A tryptophan on a surface loop is the landmark of this site on a flavin reductase family protein from Clostridia. Around it lie a short strand, a helix rich in glycine, two loop arginines and a loop bearing aromatic side chains.

Target sequence: MNDFIKVSPDELPGNAIRMFNKGWALLTAGDREKWNTMTISWGQLGELWTLPVCTVFVRPARYTYSFMERSDSYTVCLFDEGAYRRELGVLGSESGRDIDKMSGCGLTPVALDGGLTAFREARIVLVIDKLYDHQFDPKQMPEDIMKTAKPFNYSGVADDDLHRLYIGKIREAYLRK

Starting binder, a 68-residue minibinder: SFLDRFEGEDAEVIFEVNGDRLKIKAVRFEKDGETMYRVYVEEDGAEFTYETDDIDEAEAIVAYYVSN

Backbone model:
């Protein structure tokens, strides 16, 4: 973390929409002995229950899902737009069941307090404590989201494989110097 | 492989991943004086192809699959 400055969550620079859809992120969960990561491009930063929060979304079919279910805390690492696309591509296209993501796959894992893991190449590191999680309910979803052909749809996806959202408190935030 | 079927196009590869879960090849090419983008995807054995003149749409398609 020598390359980072700890900041208040409400001092984070940039546009949260672009941070996720253009910069992408790594969602990392588990502990020092066994952790896993996956690339995400969906996420939310905001205010809920008078707390700074980050929301992420994971399909039950992804290996990282079991890590999220067992973890009280996790990290979200956000990247500069266009940076590390090959490495993020690998981490999004391969399962931790099949490859050793703890190697970093071209990125550099950094140990944090509490057995958490981040990546040195990140622009922003968020340390998150889980508050609430719930799987999307197809009965509450917009019809066009449920029926429209890919992308941005669930046509052909089993009801029990819709994304589970995880809302967490941003406990710590780090910004690359 | 699936991605090999798209070799030989006069196009610039702007993103490529060839994983077990997901294969993507996104290209930029010229058509009738316009810059165009095409995204080839194989996800869990299913194939999809997208074409657009909007780089932001092409990038959004890639981002969707990488995070799905």
């Amino acid at each position: 973390m020598n390359d980072f400055i700890k900041v208040s969550p409400d001092e984070l620079p940039g546009n949260a929409i672009r941070m996720f859809n253009k910069g992408w992120a790594l969602l990392t969960a588990g502990d020092r002995e066994k952790w896993n990561t996956m690339t995400i491009s969906w996420g939310q930063l905001g205010e809920l229950w008078t707390l700074p929060v980050c929301t992420v979304f994971v399909r039950p079919a992804r290996y990282t899902y079991s890590f999220m279910e067992r973890s009280d805390s996790y990290t979200v690492c956000l990247f500069d737009e266009g940076a590390y696309r090959r490495e993020l591509g690998v981490l999004g296209s391969e399962s931790g069941r099949d490859i050793d993501k703890m190697s970093g796959c071209g990125l550099t894992p950094v140990a944090l307090d509490g057995g958490l893991t981040a990546f040195r190449e990140a622009r922003i590191v968020l340390v998150i404590d889980k508050l609430y999680d719930h799987q999307f309910d197809p009965k509450q979803m917009p019809e066009d989201i449920m029926k429209t052909a890919k992308p941005f749809n669930y046509s052909g996806v089993a009801d029990d494989d819709l994304h589970r959202l995880y809302i967490g408190k941003i406990r710590e935030a780090y910004l690359r110097k | 492989s699936f991605l090999d079927r798209f070799e030989g196009e006069d196009a610039e590869v702007i993103f490529e991943v060839n994983g077990d879960r997901l294969k993507i090849k996104a290209v930029r090419f010229e058509k009738d004086g316009e810059t165009m983008y095409r995204v080839y995807v194989e996800e869990d054995g299913a194939e999809f192809t997208y074409e657009t003149d909007d780089i932001d749409e092409a990038e959004a398609i890639v981002a969707y699959y990488v995070s799905n």

The structures here are computed rather than measured, and the effect of each substitution is inferred from how a prediction model scores the interface.

At the start, the binder's second helix runs across target W24, strand residues T39 and I40, and the adjoining S41 and W42. Binder F15 and V17 lie against the target helix spanning R85 to S93, and the loop holding binder D20 and R21 hydrogen bonds to target G92 through E94.

The first variant combines F15S and D20M, and computed binding is essentially unchanged. On the first strand, serine gives up the phenylalanine's packing against target W24 and R85. Methionine keeps the backbone hydrogen bond to target E94, packs against it, and removes a negative charge near E94 and D98. A loss and a gain may be cancelling, and the parent sequence stays as it is.

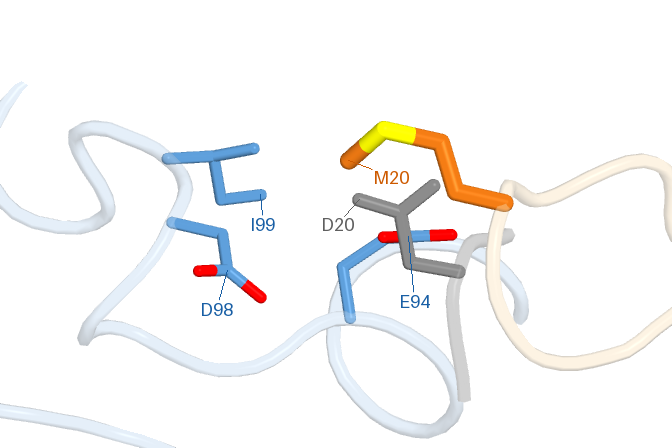
Binder D20M near target E94, D98 and I99, with the old side chain gray, the new one orange and target residues blue. Each close-up shows one of several predicted models, with close polar atoms joined by dashes; some don't hold up in repeat predictions, and the text doesn't count them.

D20Y with R21Q scores far below the parent sequence. The original loop hydrogen bonds to target G92, S93 and E94, with the arginine lying against target R62 despite their like charges. The variant cannot be placed reliably on the target, so there are no new contacts to explain the drop.

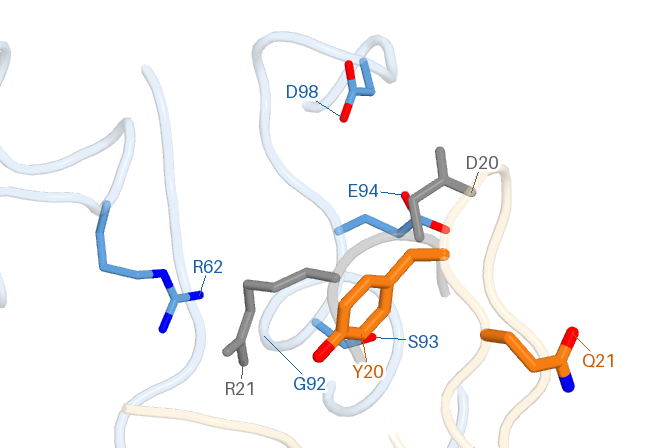
Binder D20Y and R21Q with target R62, G92, S93, E94 and D98.

A60L and S67A, both in the second helix, leave the score about level. Leucine only grazes target F152, where alanine packed. Residue 67 loses its hydrogen bond to target S41 but packs against T39, I40 and S41, which suggests that the serine hydroxyl is dispensable.

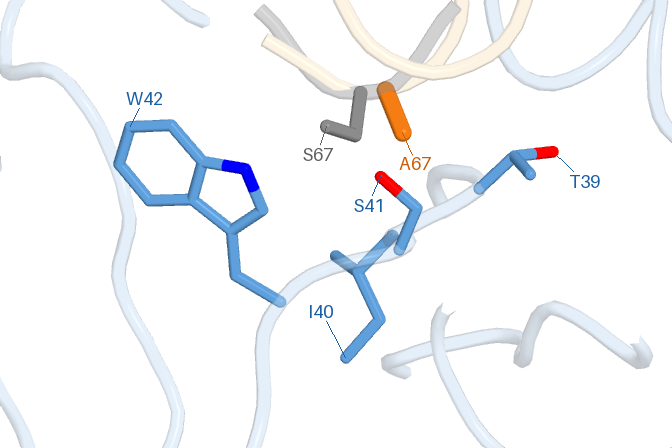
Binder S67A beside target T39, I40, S41 and W42.

With Y50N and S67G, computed binding goes up sharply. Asparagine on the fourth strand abandons the tyrosine's contact with target P151. Glycine trades the serine's contacts for a hydrogen bond between its own backbone and that of target S41, plausibly because the helix end can approach more closely without a side chain. Binder L22 also pairs with the backbone of target S93, and binder E43 switches its salt bridge from target K150 to R62. The credit cannot be divided here, and both substitutions enter the parent sequence.

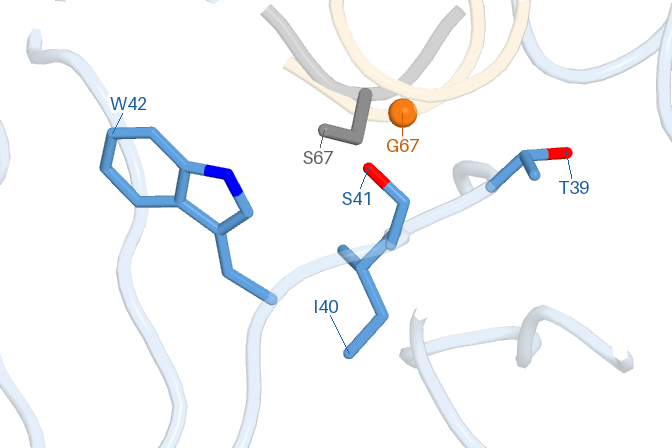
Binder S67G beside target T39, I40, S41 and W42.

D20N, made alone, is predicted to bind better. Like the aspartate, the amide packs against target E94 and keeps a backbone hydrogen bond to it. The likely benefit is relief of charge repulsion with almost no change in shape. N20 is carried forward.

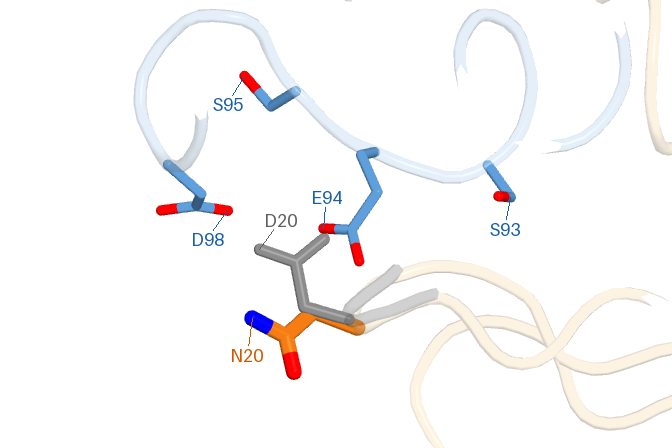
Binder D20N near target S93, E94, S95 and D98.

The variant with F15T and E57Q is inferior by the score. Threonine no longer reaches target W24 or R85, and nearby binder V17 loses its contact with target S93. Glutamine in the second helix merely brushes target F152, where glutamate had no lasting contact. The missing ring is the likelier cause.

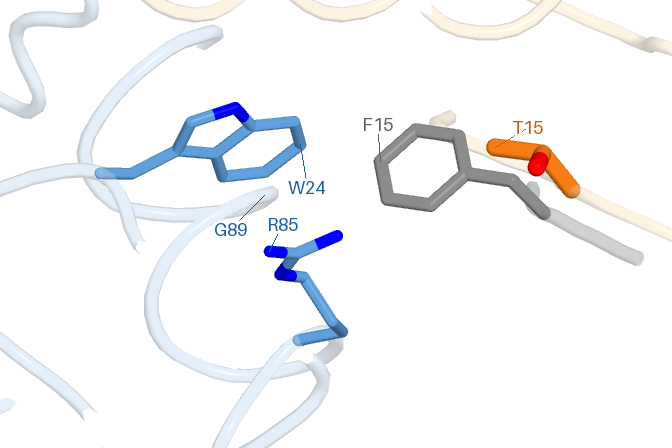
Binder F15T facing target W24, R85 and G89.

Computed binding also goes down with F15D. Again the packing on target W24 and R85 disappears, along with binder V17's contact with target S93. This substitution stands alone, and shows that an acid is a poor replacement for the ring, even with an arginine nearby.

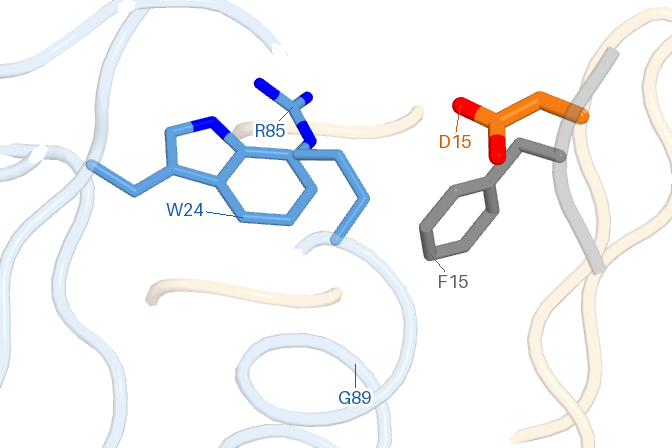
Binder F15D facing target W24, R85 and G89.

F48Y with E59S scores on a par with the parent sequence, which is retained. On the fourth strand, tyrosine adds target K150 to the phenylalanine's contact with P151. In the second helix, serine forfeits a salt bridge to target K22. Either both matter little or they offset each other.

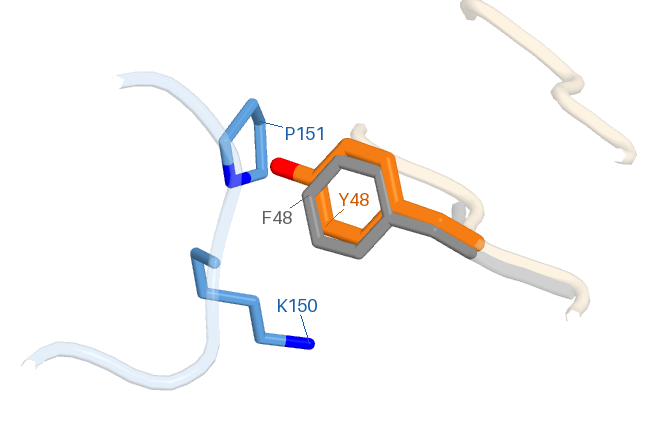
Binder F48Y beside target K150 and P151.

E43M and V66T together are predicted to bind much worse. Methionine on the third strand loses the salt bridge to target R62 and only skims R59. Threonine, a polar counterpart of valine, stays on target W24 but loses T39. Either the lost charge pair or a hydroxyl against the indole could be costly.

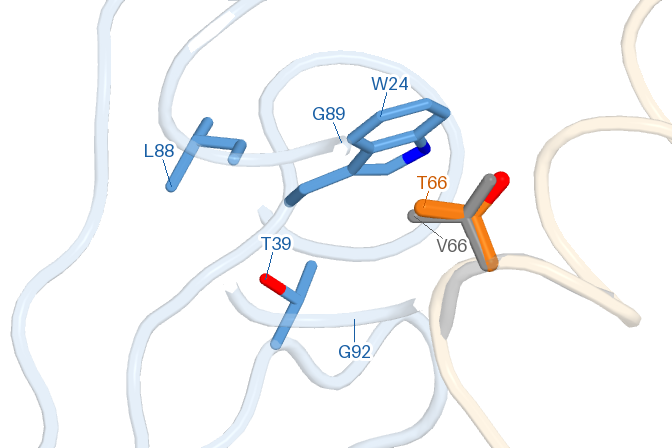
Binder V66T among target W24, T39, L88, G89 and G92.

Next, F15M with E57D scores below the parent sequence. Methionine holds target W24 but not R85, while residue 57 has no stable target contact as either acid. A flexible hydrophobic chain seems an incomplete substitute for the flat ring, though E57D could contribute.

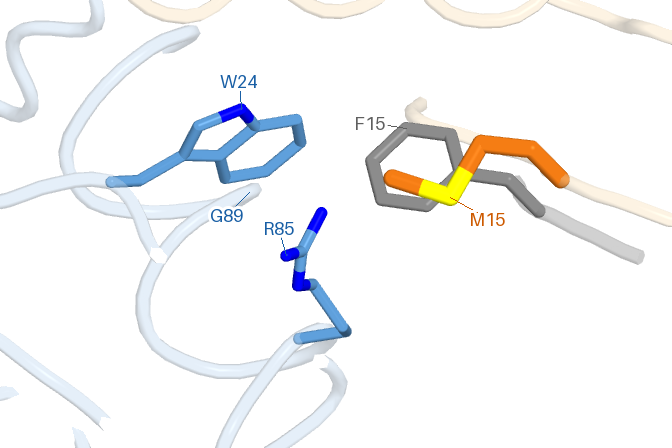
Binder F15M facing target W24, R85 and G89.

V17H with E43Q sends computed binding steeply down. Valine sat against target G89 and S93, whereas the larger histidine contacts V90, S93 and E94, hydrogen bonding to the last. Binder N20 and R21 lose their backbone bonds to target E94 and S93, as though the loop were pushed aside. Glutamine also drops the salt bridge to target R62, so either substitution could be responsible.

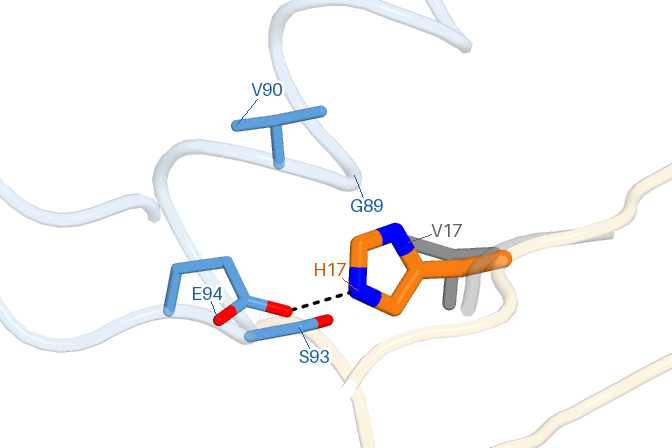
Binder V17H near target G89, V90, S93 and E94.

The variant carrying I24L and N50Y is superior by the score. Residue 24, on the second strand, makes no lasting target contact before or after. The restored tyrosine, unlike asparagine, packs against target F152 and hydrogen bonds to S155, and binder Y64 moves its hydrogen bond from the backbone of target N153 to Y154. Tyrosine offers the more direct explanation, though leucine might act through the binder's fold. Both join the parent sequence, and the result hints that G67 drove the earlier large gain.

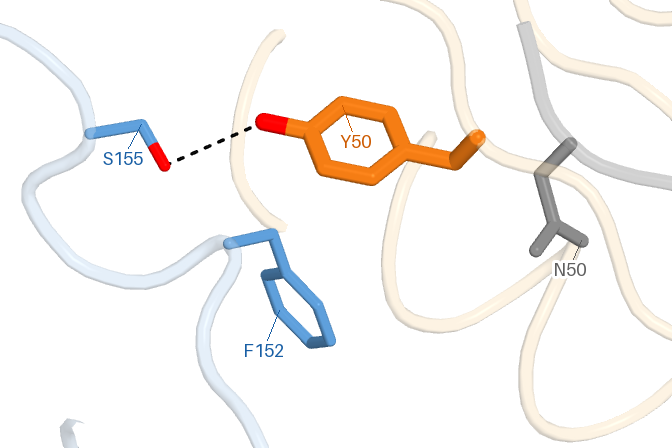
Binder N50Y beside target F152 and S155.

F48L plus V66Y falls far below the new parent sequence in score. Leucine loses the phenylalanine's contact with target S155. Tyrosine reaches beyond target W24 to T39, G89 and G92 and hydrogen bonds to the backbones of S41 and G89. However, binder G67 loses its bond to target S41, and binder N68 lets go of target H163. The bulky ring may gain its contacts by unseating the helix end.

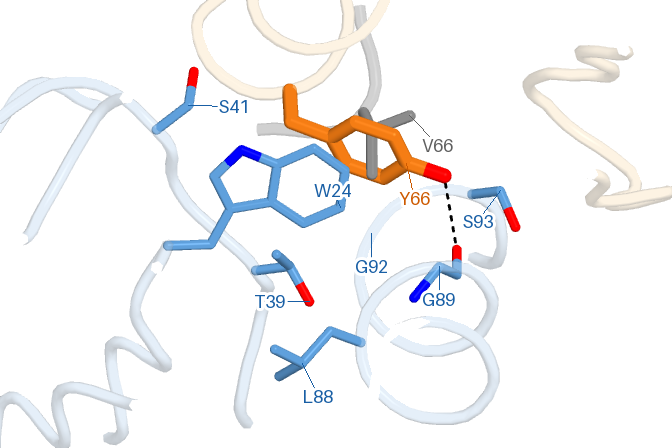
Binder V66Y among target W24, T39, S41, G89 and G92.

N20D with Y40I is predicted to bind worse. Aspartate brings negative charge back beside target E94 and D98 and lacks the asparagine's backbone pairing with S93. Residue 40, on the third strand, has no regular target contact in either form. The outcome agrees with the earlier D20N result, although an indirect effect of Y40I remains possible.

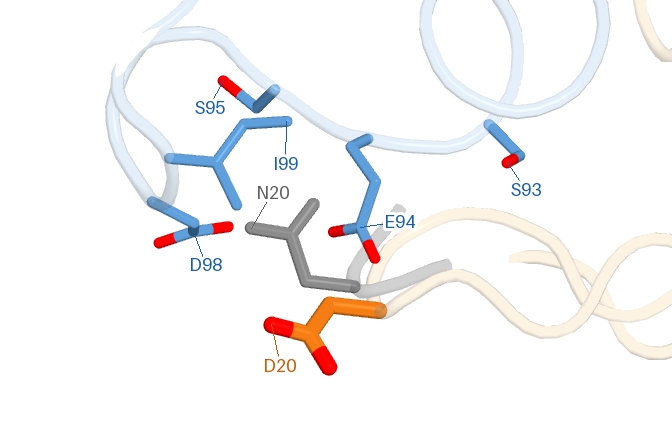
Binder N20D near target S93, E94, S95 and D98.

With Y64W and N68E, computed binding drops a long way. Tryptophan keeps the helix's packing on target W42, F152 and N153, but hydrogen bonds to the backbone of P151 instead of Y154, and binder Y50 loses target F152. At the C terminus, glutamate retains only target W42, giving up the asparagine's hydrogen bonds to S41, R62 and H163. Both larger residues may disturb a close fit.

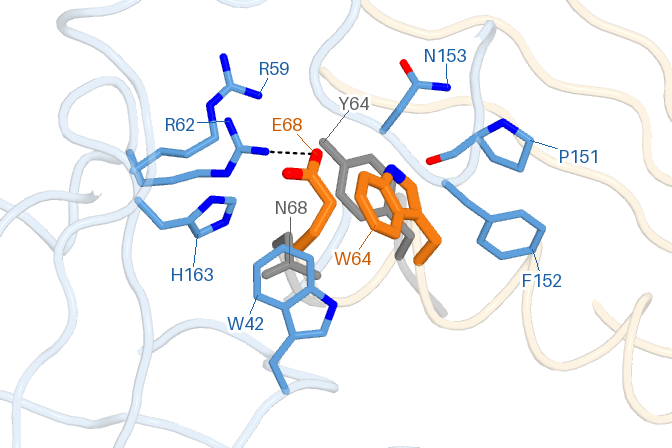
Binder Y64W and N68E with target W42, R59, R62, P151, F152, N153 and H163.

Y65V with N68W is inferior to the parent sequence by the score. Valine removes the tyrosine's glancing contacts from the helix to target G92, F152 and S155. Tryptophan spreads over target W42, R59, Y154, V157 and H163, keeping a backbone hydrogen bond to H163 but none to S41 or R62. The wider packing apparently does not repay what the pair loses.

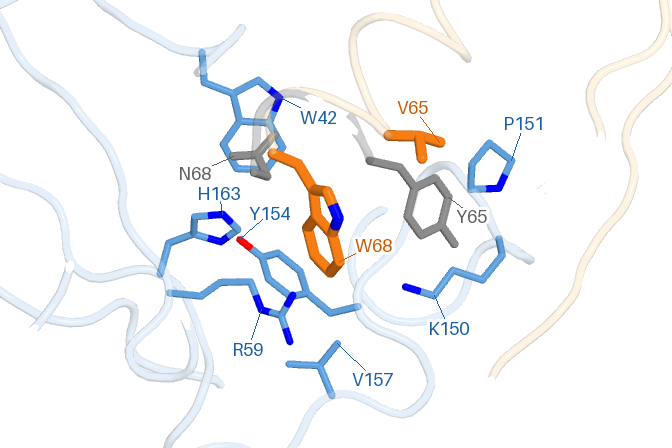
Binder Y65V and N68W with target W42, R59, Y154, V157 and H163.

The best design overall is the one reached with I24L and N50Y. It differs from the start by D20N, I24L and S67G, has a confidently modelled interface, and is predicted to bind far better.

Final sequence: SFLDRFEGEDAEVIFEVNGNRLKLKAVRFEKDGETMYRVYVEEDGAEFTYETDDIDEAEAIVAYYVGN

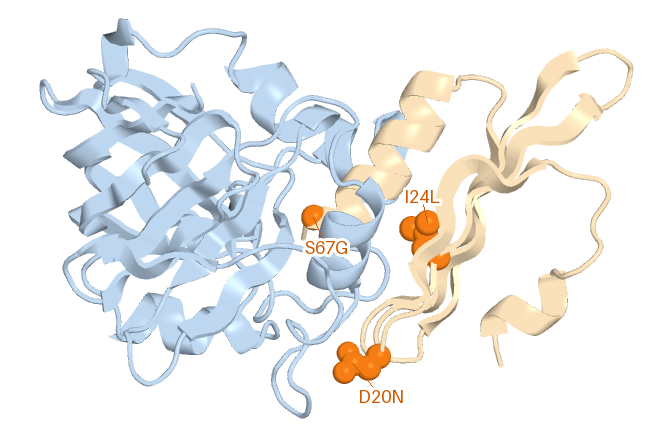
The final complex, with the target pale blue, the binder pale orange and side chains that differ from the start as orange spheres.

For this target, the predictions favor a binder helix that ends snugly against the site, with glycine at 67 meeting the backbone of target S41 and asparagine at 68 bonding to target S41 and H163. Target W24 is best covered by phenylalanine at binder position 15 and compact hydrophobic residues such as binder V62, A63 and V66. Tyrosines at binder positions 50 and 64 suit the target loop around F152, and an acid at 43 complements target R59 and R62. Along target G92 to E94, the favored arrangement is backbone pairing, with a neutral amide at binder position 20, arginine kept at 21 and a small valine nearby at 17.

The predictions argue against negative charge beside target E94, replacing the ring at binder position 15, neutralizing 43, and adding bulk at 17, 64, 66 or 68. Much of this rests on paired substitutions, and only D20N and F15D are tested singly.